# Reading a nanobody interface on a type III secretion chaperone

The target, a type III secretion system chaperone from a Candidatus Competibacteraceae bacterium: MSESQTLDELMIEAAELADLDEVIRVQEDRTAWLLGINDQDTVLAEWQEATRRMLFMLEIGPLPEQDRERWLREVLYYNLLWRQTGGARIALLPPEERLQLLLDVHAEQLGATQIVTVLDNLAQVAQAWRKTLNIAAEGATEQETTASSPSESPNHFIRV

The starting binder, a nanobody numbered sequentially along its chain: QVQLQESGGGLVQAGGSLRLSCAASGRISAIFRMGWYRQAPGKERELVATILLFELTHYADSVRGRFTIARDNAKNTVYLQMNSLNPEDTAVYYCNAYIFLEGTFSLKEYWGQGTQVTVSS

Here is the predicted structure of the unmutated complex.
Amino acid sequence: MSESQTLDELMIEAAELADLDEVIRVQEDRTAWLLGINDQDTVLAEWQEATRRMLFMLEIGPLPEQDRERWLREVLYYNLLWRQTGGARIALLPPEERLQLLLDVHAEQLGATQIVTVLDNLAQVAQAWRKTLNIAAEGATEQETTASSPSESPNHFIRV
Amino acid sequence: QVQLQESGGGLVQAGGSLRLSCAASGRISAIFRMGWYRQAPGKERELVATILLFELTHYADSVRGRFTIARDNAKNTVYLQMNSLNPEDTAVYYCNAYIFLEGTFSLKEYWGQGTQVTVSS
């Protein structure tokens, strides 16, 4: 049984535990999968043979047109929190300059439960960034009201 | 196990000023974002101001130029300086934060209980 077949079984197990929408093997000569978390989030998981790490990547969205230098500075400060995020960091994908959230997990720590936790954490962080970016891009009241109302429920969060 | 505690609300005359504070306590690893929302009677809760990790801030149009948000990361505290208050600023003001918890890499949203600001004419 090849290592890629063992990793295929791991991704299927994780997808079942997380009740993912989709798991798609990307290409035969890449050990990589697209993991559909919900209608809005798709995570690329790719095995890095040389380092024996699984890289998880989730797109946040485009870098805003205004205040680009200040946004990039904030991203760099976020990356300084590597201990608090478990090694998560944001990179800029050329040529369109789209913000990507990245995290890698070593094979010794890679299991189905760990993958589920990683996916949930990445989705939460990406969603927090997208909400913040949306406030800045089009004015808080108009864009925020339209974009955030249908997908968020007050019942999910406890209020005192 | 995080709590947000607001202070600084109260009654003030139109044209006056107030300074709100919100301190986050508990098992906090880092604070991604802090902010203030408000809700007037019969209206939906609306954004007032937010501040990210460093200094990037955003304000609602209705308060821009009059309100200033700042944070003190050493104290896990956010402040809202409210100047030139008018009766339309009367609302309950809620602290909001996105916080990384100690012991996990989880990012969670928290809300304070709110503090009343009343601006009389």

The site is mostly helical. One stretch of the target runs from R70 to G86 and includes W71, E74, Y77, Y78, L81, Q84 and T85. Another runs from N121 to A136 and includes Q124, V125, A128, K131, T132 and I135.

All structures and outcomes here come from computation, with no experimental test. Each step mutates the binder and is compared with the working design, the best so far.

## 1. F100W + S106G

What happens when CDR3 gains a larger ring and loses a serine?

Prediction: The modelled interaction gets weaker. Binder F100 lies against target Y78, T85 and V125; tryptophan reaches L81 and Q84 but gives up V125. Glycine loses the serine's hydrogen bond to target Q124, although binder L107 gains one through its backbone. CDR1 also loses contacts. Either mutation could be responsible, and neither is kept.

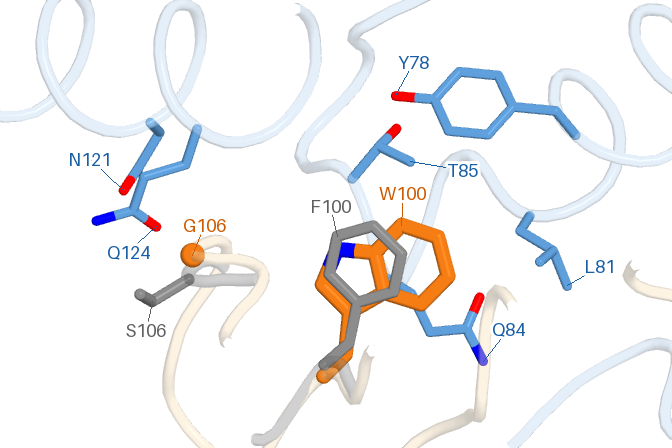
F100W + S106G near target Y78, L81, T85 and Q124, with old side chains gray, new ones orange and target residues blue. Only one of the repeated predictions is pictured each time, with dashes for its possible hydrogen bonds; only those that persist from model to model count as bonds in the text.

## 2. L52N + F54L

How does CDR2 respond to a polar residue and the removal of a ring?

Prediction: This variant is predicted to bind far worse, and the model cannot place it reliably. In the working design, L52 nestles among target W71, E74 and T132, while F54 rests on Y77. Burying a polar amide in place of leucine may be costly, but the mutations are not tested separately.

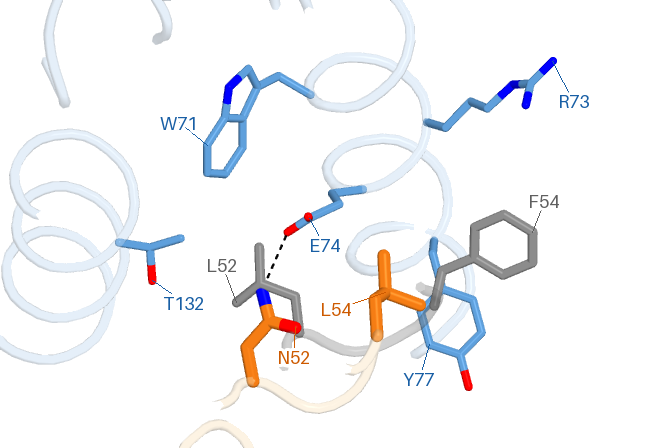
L52N + F54L with target W71, E74, Y77 and T132.

## 3. F100A

What does alanine do at this CDR3 position?

Prediction: The modelled interaction becomes much weaker, with no dependable binding geometry. This time the mutation stands alone. The phenylalanine spans both target stretches, from Y78 and T85 to V125, and a methyl group presumably leaves that space unfilled.

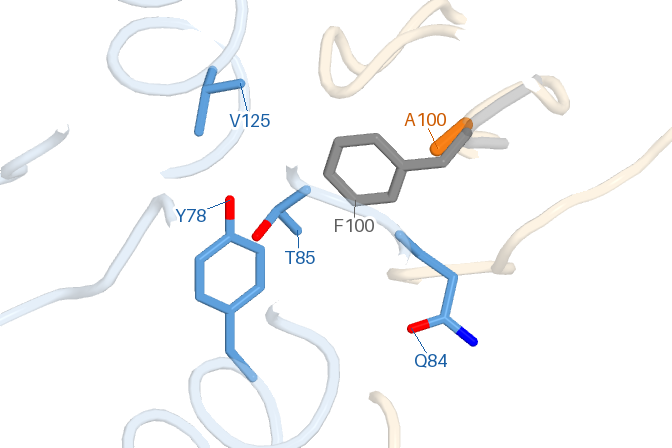
F100A with target Y78, T85 and V125.

## 4. R33E + L53F + E109Y

What follows from one mutation in each CDR?

Prediction: Expected binding is far worse. E33 still hydrogen-bonds to target T132 but lacks arginine's packing there. F53 keeps L81 while losing Y77 and Y78, and neighbouring binder L52 loses W71. New hydrogen bonds, from Y109 to target K131 and binder E55 to Y77, apparently cannot make up for the disturbed packing.

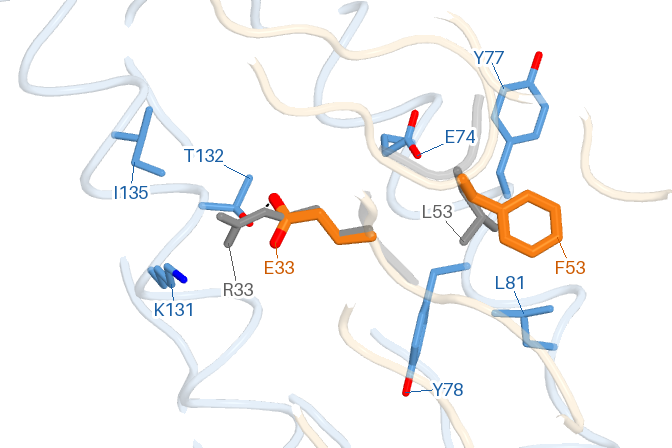
R33E + L53F with target Y77, Y78, L81 and T132.

## 5. S29R + A30S + H58Y

How do two polar substitutions in CDR1 combine with a tyrosine in CDR2?

Prediction: The modelled interaction weakens sharply. Y58 adds a hydrogen bond to target W71 and reaches A140, and R29 maintains contact with Q84. However, S30 loses alanine's contact with L81, the nanobody repositions, and binder L56 loses its backbone hydrogen bond to E74. Local gains can accompany an overall loss.

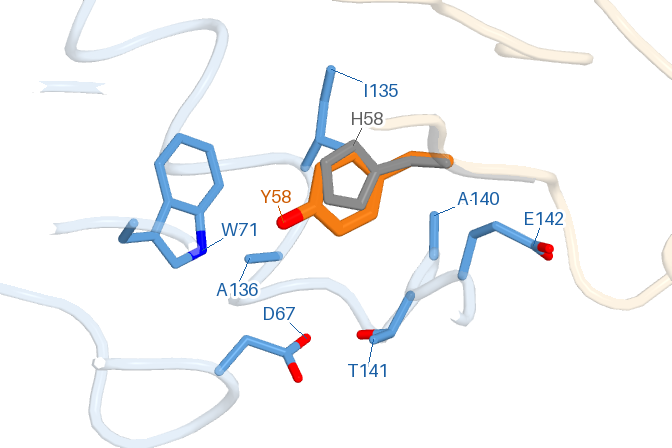
H58Y with target W71, I135, A136 and A140.

## 6. S106V

What if a small hydrophobic residue replaces the CDR3 serine?

Prediction: The design is predicted to bind worse. Valine has no hydroxyl to bond with target Q124 and only grazes that residue and N121. The binder moves, losing contacts from S29 to Q84 and H58 to I135. Together with step 1, this suggests that the serine's hydrogen bond is useful.

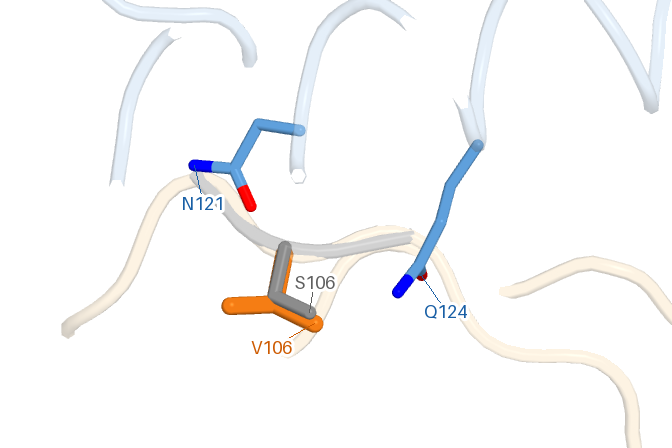
S106V with target N121 and Q124.

## 7. F54K

What does a positive charge in CDR2 do?

Prediction: The modelled interaction gets stronger, and F54K enters the working design. Despite some movement of the binder, lysine preserves both the contact with target Y77 and the backbone hydrogen bond to E74. Its long carbon chain can evidently stand in for the ring. Its charge may suit the acidic E74, but no salt bridge appears, so the contacts leave the gain unexplained.

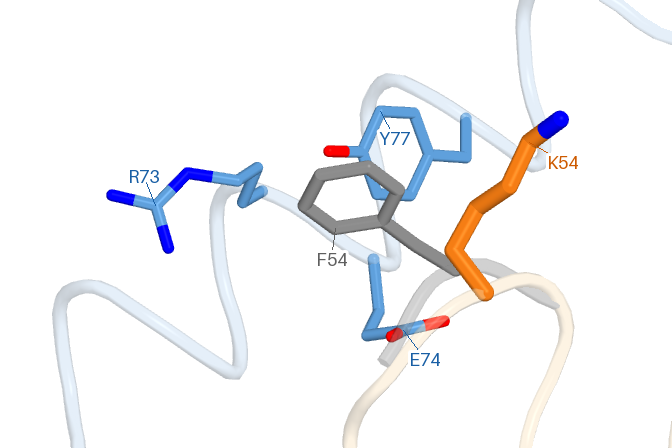
F54K with target R73, E74 and Y77.

## 8. R33L + Y98L + F105N

What comes of shrinking three large side chains in CDR1 and CDR3?

Prediction: Modelled binding is essentially unchanged, so the working design stays. L33 touches target T132 without arginine's hydrogen bond, and L98 still meets A128. N105 loses G86 but hydrogen-bonds to the backbone of Q84, while binder E109 gains a salt bridge to K131. Gains and losses may cancel.

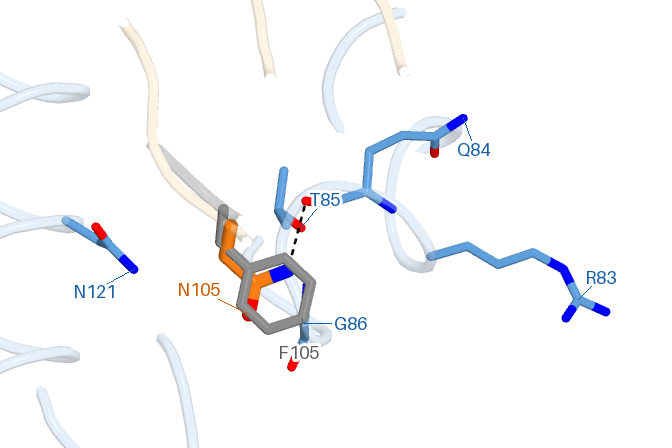
F105N with target Q84, T85 and G86.

## 9. F105G

And with no side chain at CDR3 position 105?

Prediction: The predicted interaction gets weaker. Phenylalanine covers target Q84, T85 and G86, whereas glycine makes only glancing contact and the binder resettles. Given step 8, this position seems to need a side chain that engages the helix end, though perhaps not an aromatic one.

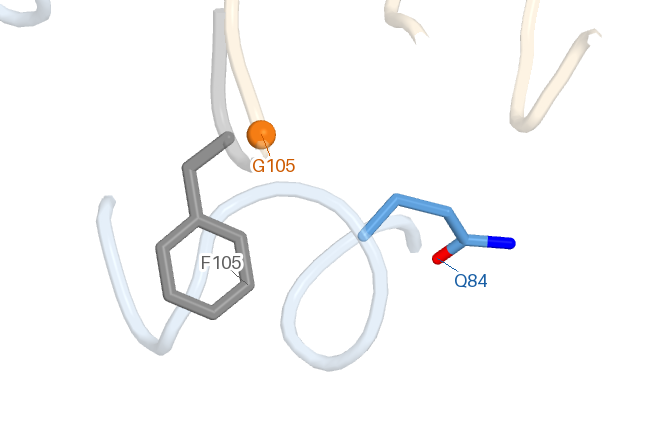
F105G with target Q84.

## 10. A30L + T50I + Y98F

How does the target receive a more hydrophobic residue in each CDR?

Prediction: This combination is predicted to bind better, and all three mutations carry forward. L30 offers target L81 and Q84 a larger nonpolar surface. I50 settles against I135, which threonine only brushed, as framework L47 loses that contact. F98 keeps A128 and adds K131. Hydrogen bonds also form from binder S29 to Q84 and the T104 backbone to N121. Closer packing is a plausible cause, but no single mutation can take the credit.

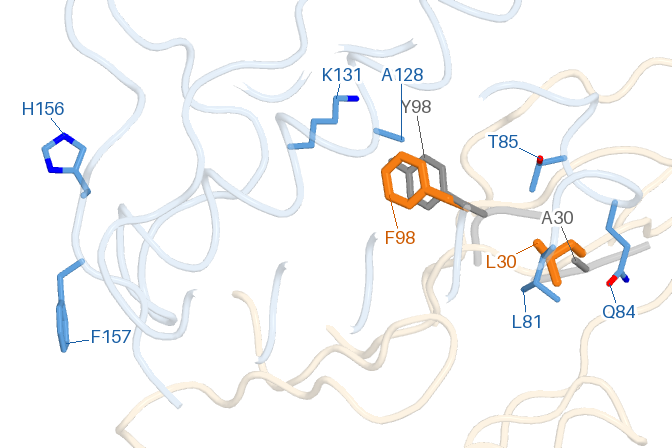
A30L + Y98F with target L81, Q84, A128 and K131.

## 11. L107W

What happens with tryptophan in place of this CDR3 leucine?

Prediction: Binding is expected to be much worse, and no trustworthy complex emerges. Leucine fits against target Q124, V125 and A128, with its backbone hydrogen-bonded to Q124. The rigid indole is probably too large for that space.

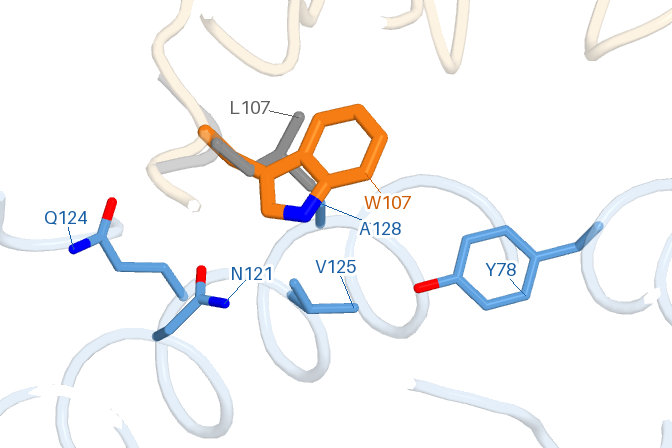
L107W with target Q124, V125 and A128.

## 12. E55D + K108L

What about a shorter acid in CDR2 and one less charge in CDR3?

Prediction: The modelled interaction strengthens, and both mutations join the working design. D55 retains the backbone hydrogen bond to target E74 but puts its negative charge near that glutamate, which is normally unfavorable. L108, like the lysine, hardly meets Q124. These contacts do not account for the improvement.

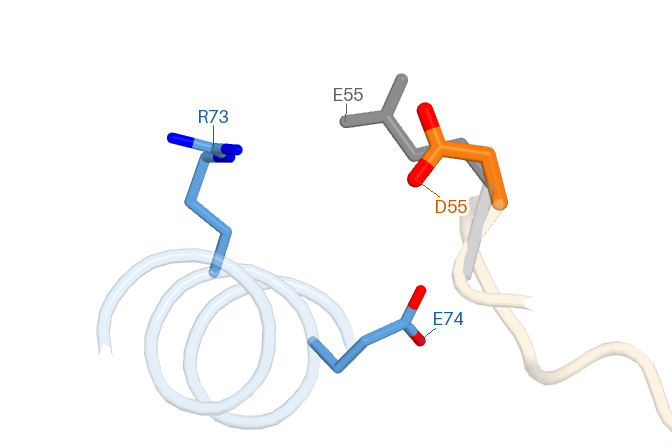
E55D with target R73 and E74.

## 13. L107V

How does valine fare at CDR3 position 107?

Prediction: It is predicted to bind worse. Valine keeps the backbone hydrogen bond and its contacts with target Q124 and V125, but no longer reaches A128. With tryptophan apparently too large and valine too short, leucine looks well matched.

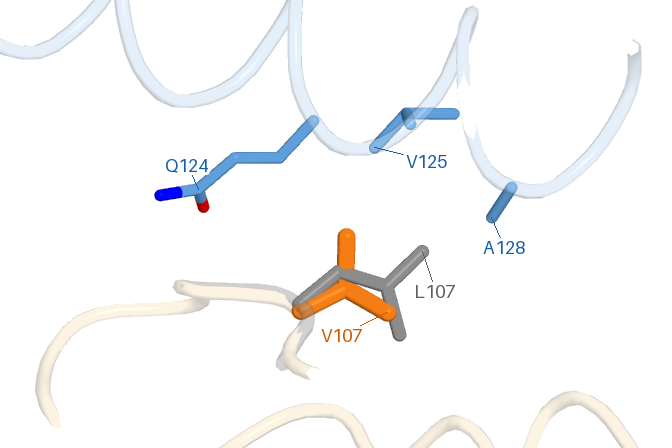
L107V with target Q124, V125 and A128.

## 14. L56M

What changes with a more flexible hydrophobic residue in CDR2?

Prediction: The modelled interaction holds about steady, and leucine stays. Methionine lies against the same target residues, R70, W71 and E74, and preserves the backbone hydrogen bond to E74. Either shape seems acceptable here.

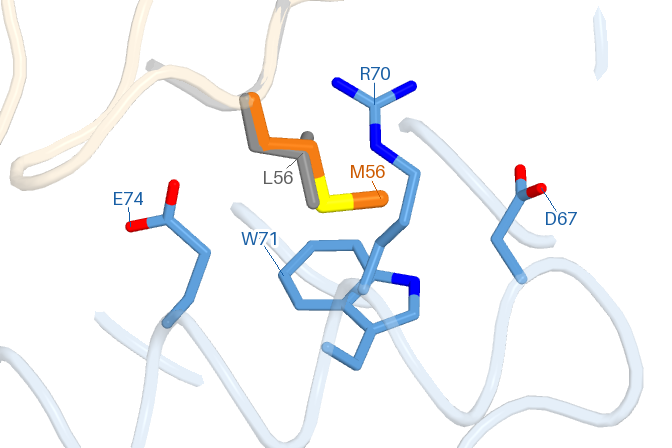
L56M with target R70, W71 and E74.

## 15. L56V + F100N + F105N

What results from a shorter CDR2 residue and two amides in place of CDR3 rings?

Prediction: The modelled interaction gets far weaker. V56 keeps leucine's contacts, but both asparagines merely skim the target, and position 100 loses Y78 and V125. The binder shifts, and a new salt bridge from its D55 to target R73 does not compensate. Steps 3 and 8 make F100N the likeliest cause, without isolating it.

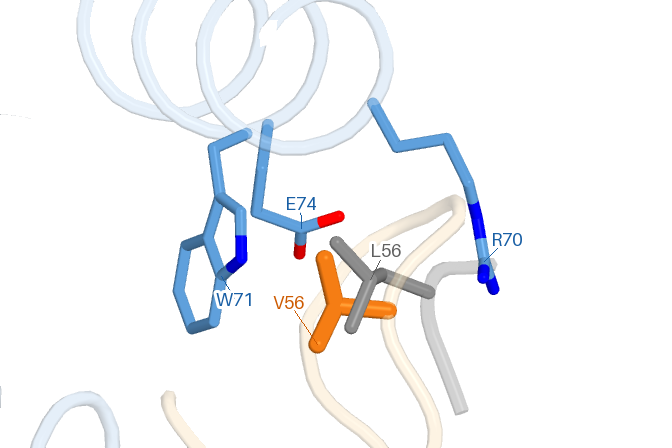
L56V with target R70, W71 and E74.

## What this target wants

The best design comes from step 12 and carries A30L + T50I + F54K + E55D + Y98F + K108L. It is predicted to bind far better than the start, with a confidently modelled interface.

Its sequence: QVQLQESGGGLVQAGGSLRLSCAASGRISLIFRMGWYRQAPGKERELVAIILLKDLTHYADSVRGRFTIARDNAKNTVYLQMNSLNPEDTAVYYCNAFIFLEGTFSLLEYWGQGTQVTVSS

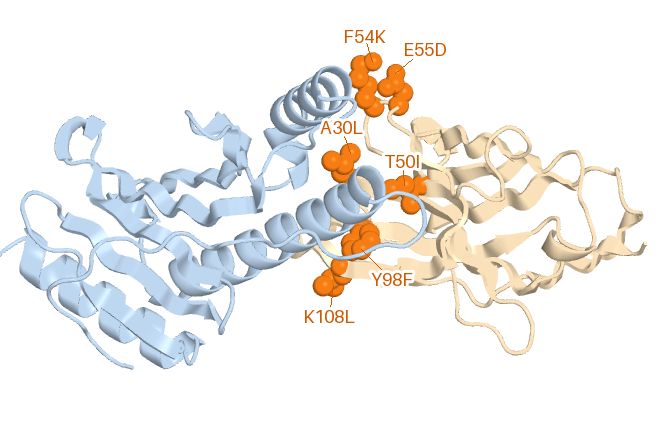
The final complex, with the target pale blue, the binder pale orange and side chains that differ from the start as orange spheres.

The predictions favor well-fitted hydrophobic residues in CDR3: binder F100 against target Y78, T85 and V125, and L107 against Q124, V125 and A128. They also favor serine at 106 and a side chain at 105 that engages Q84 and T85.

In CDR2, the backbone of residues 53 to 56 hydrogen-bonds to target E74. The favored design keeps leucines at 52 and 53, has lysine at 54, and accepts leucine or methionine at 56. Hydrophobic L30, I50 and F98 are favored as a group, as is the pair D55 and L108.

The predictions argue against shrinking F100, resizing L107, stripping position 105 to glycine, or trading established packing for an extra polar contact.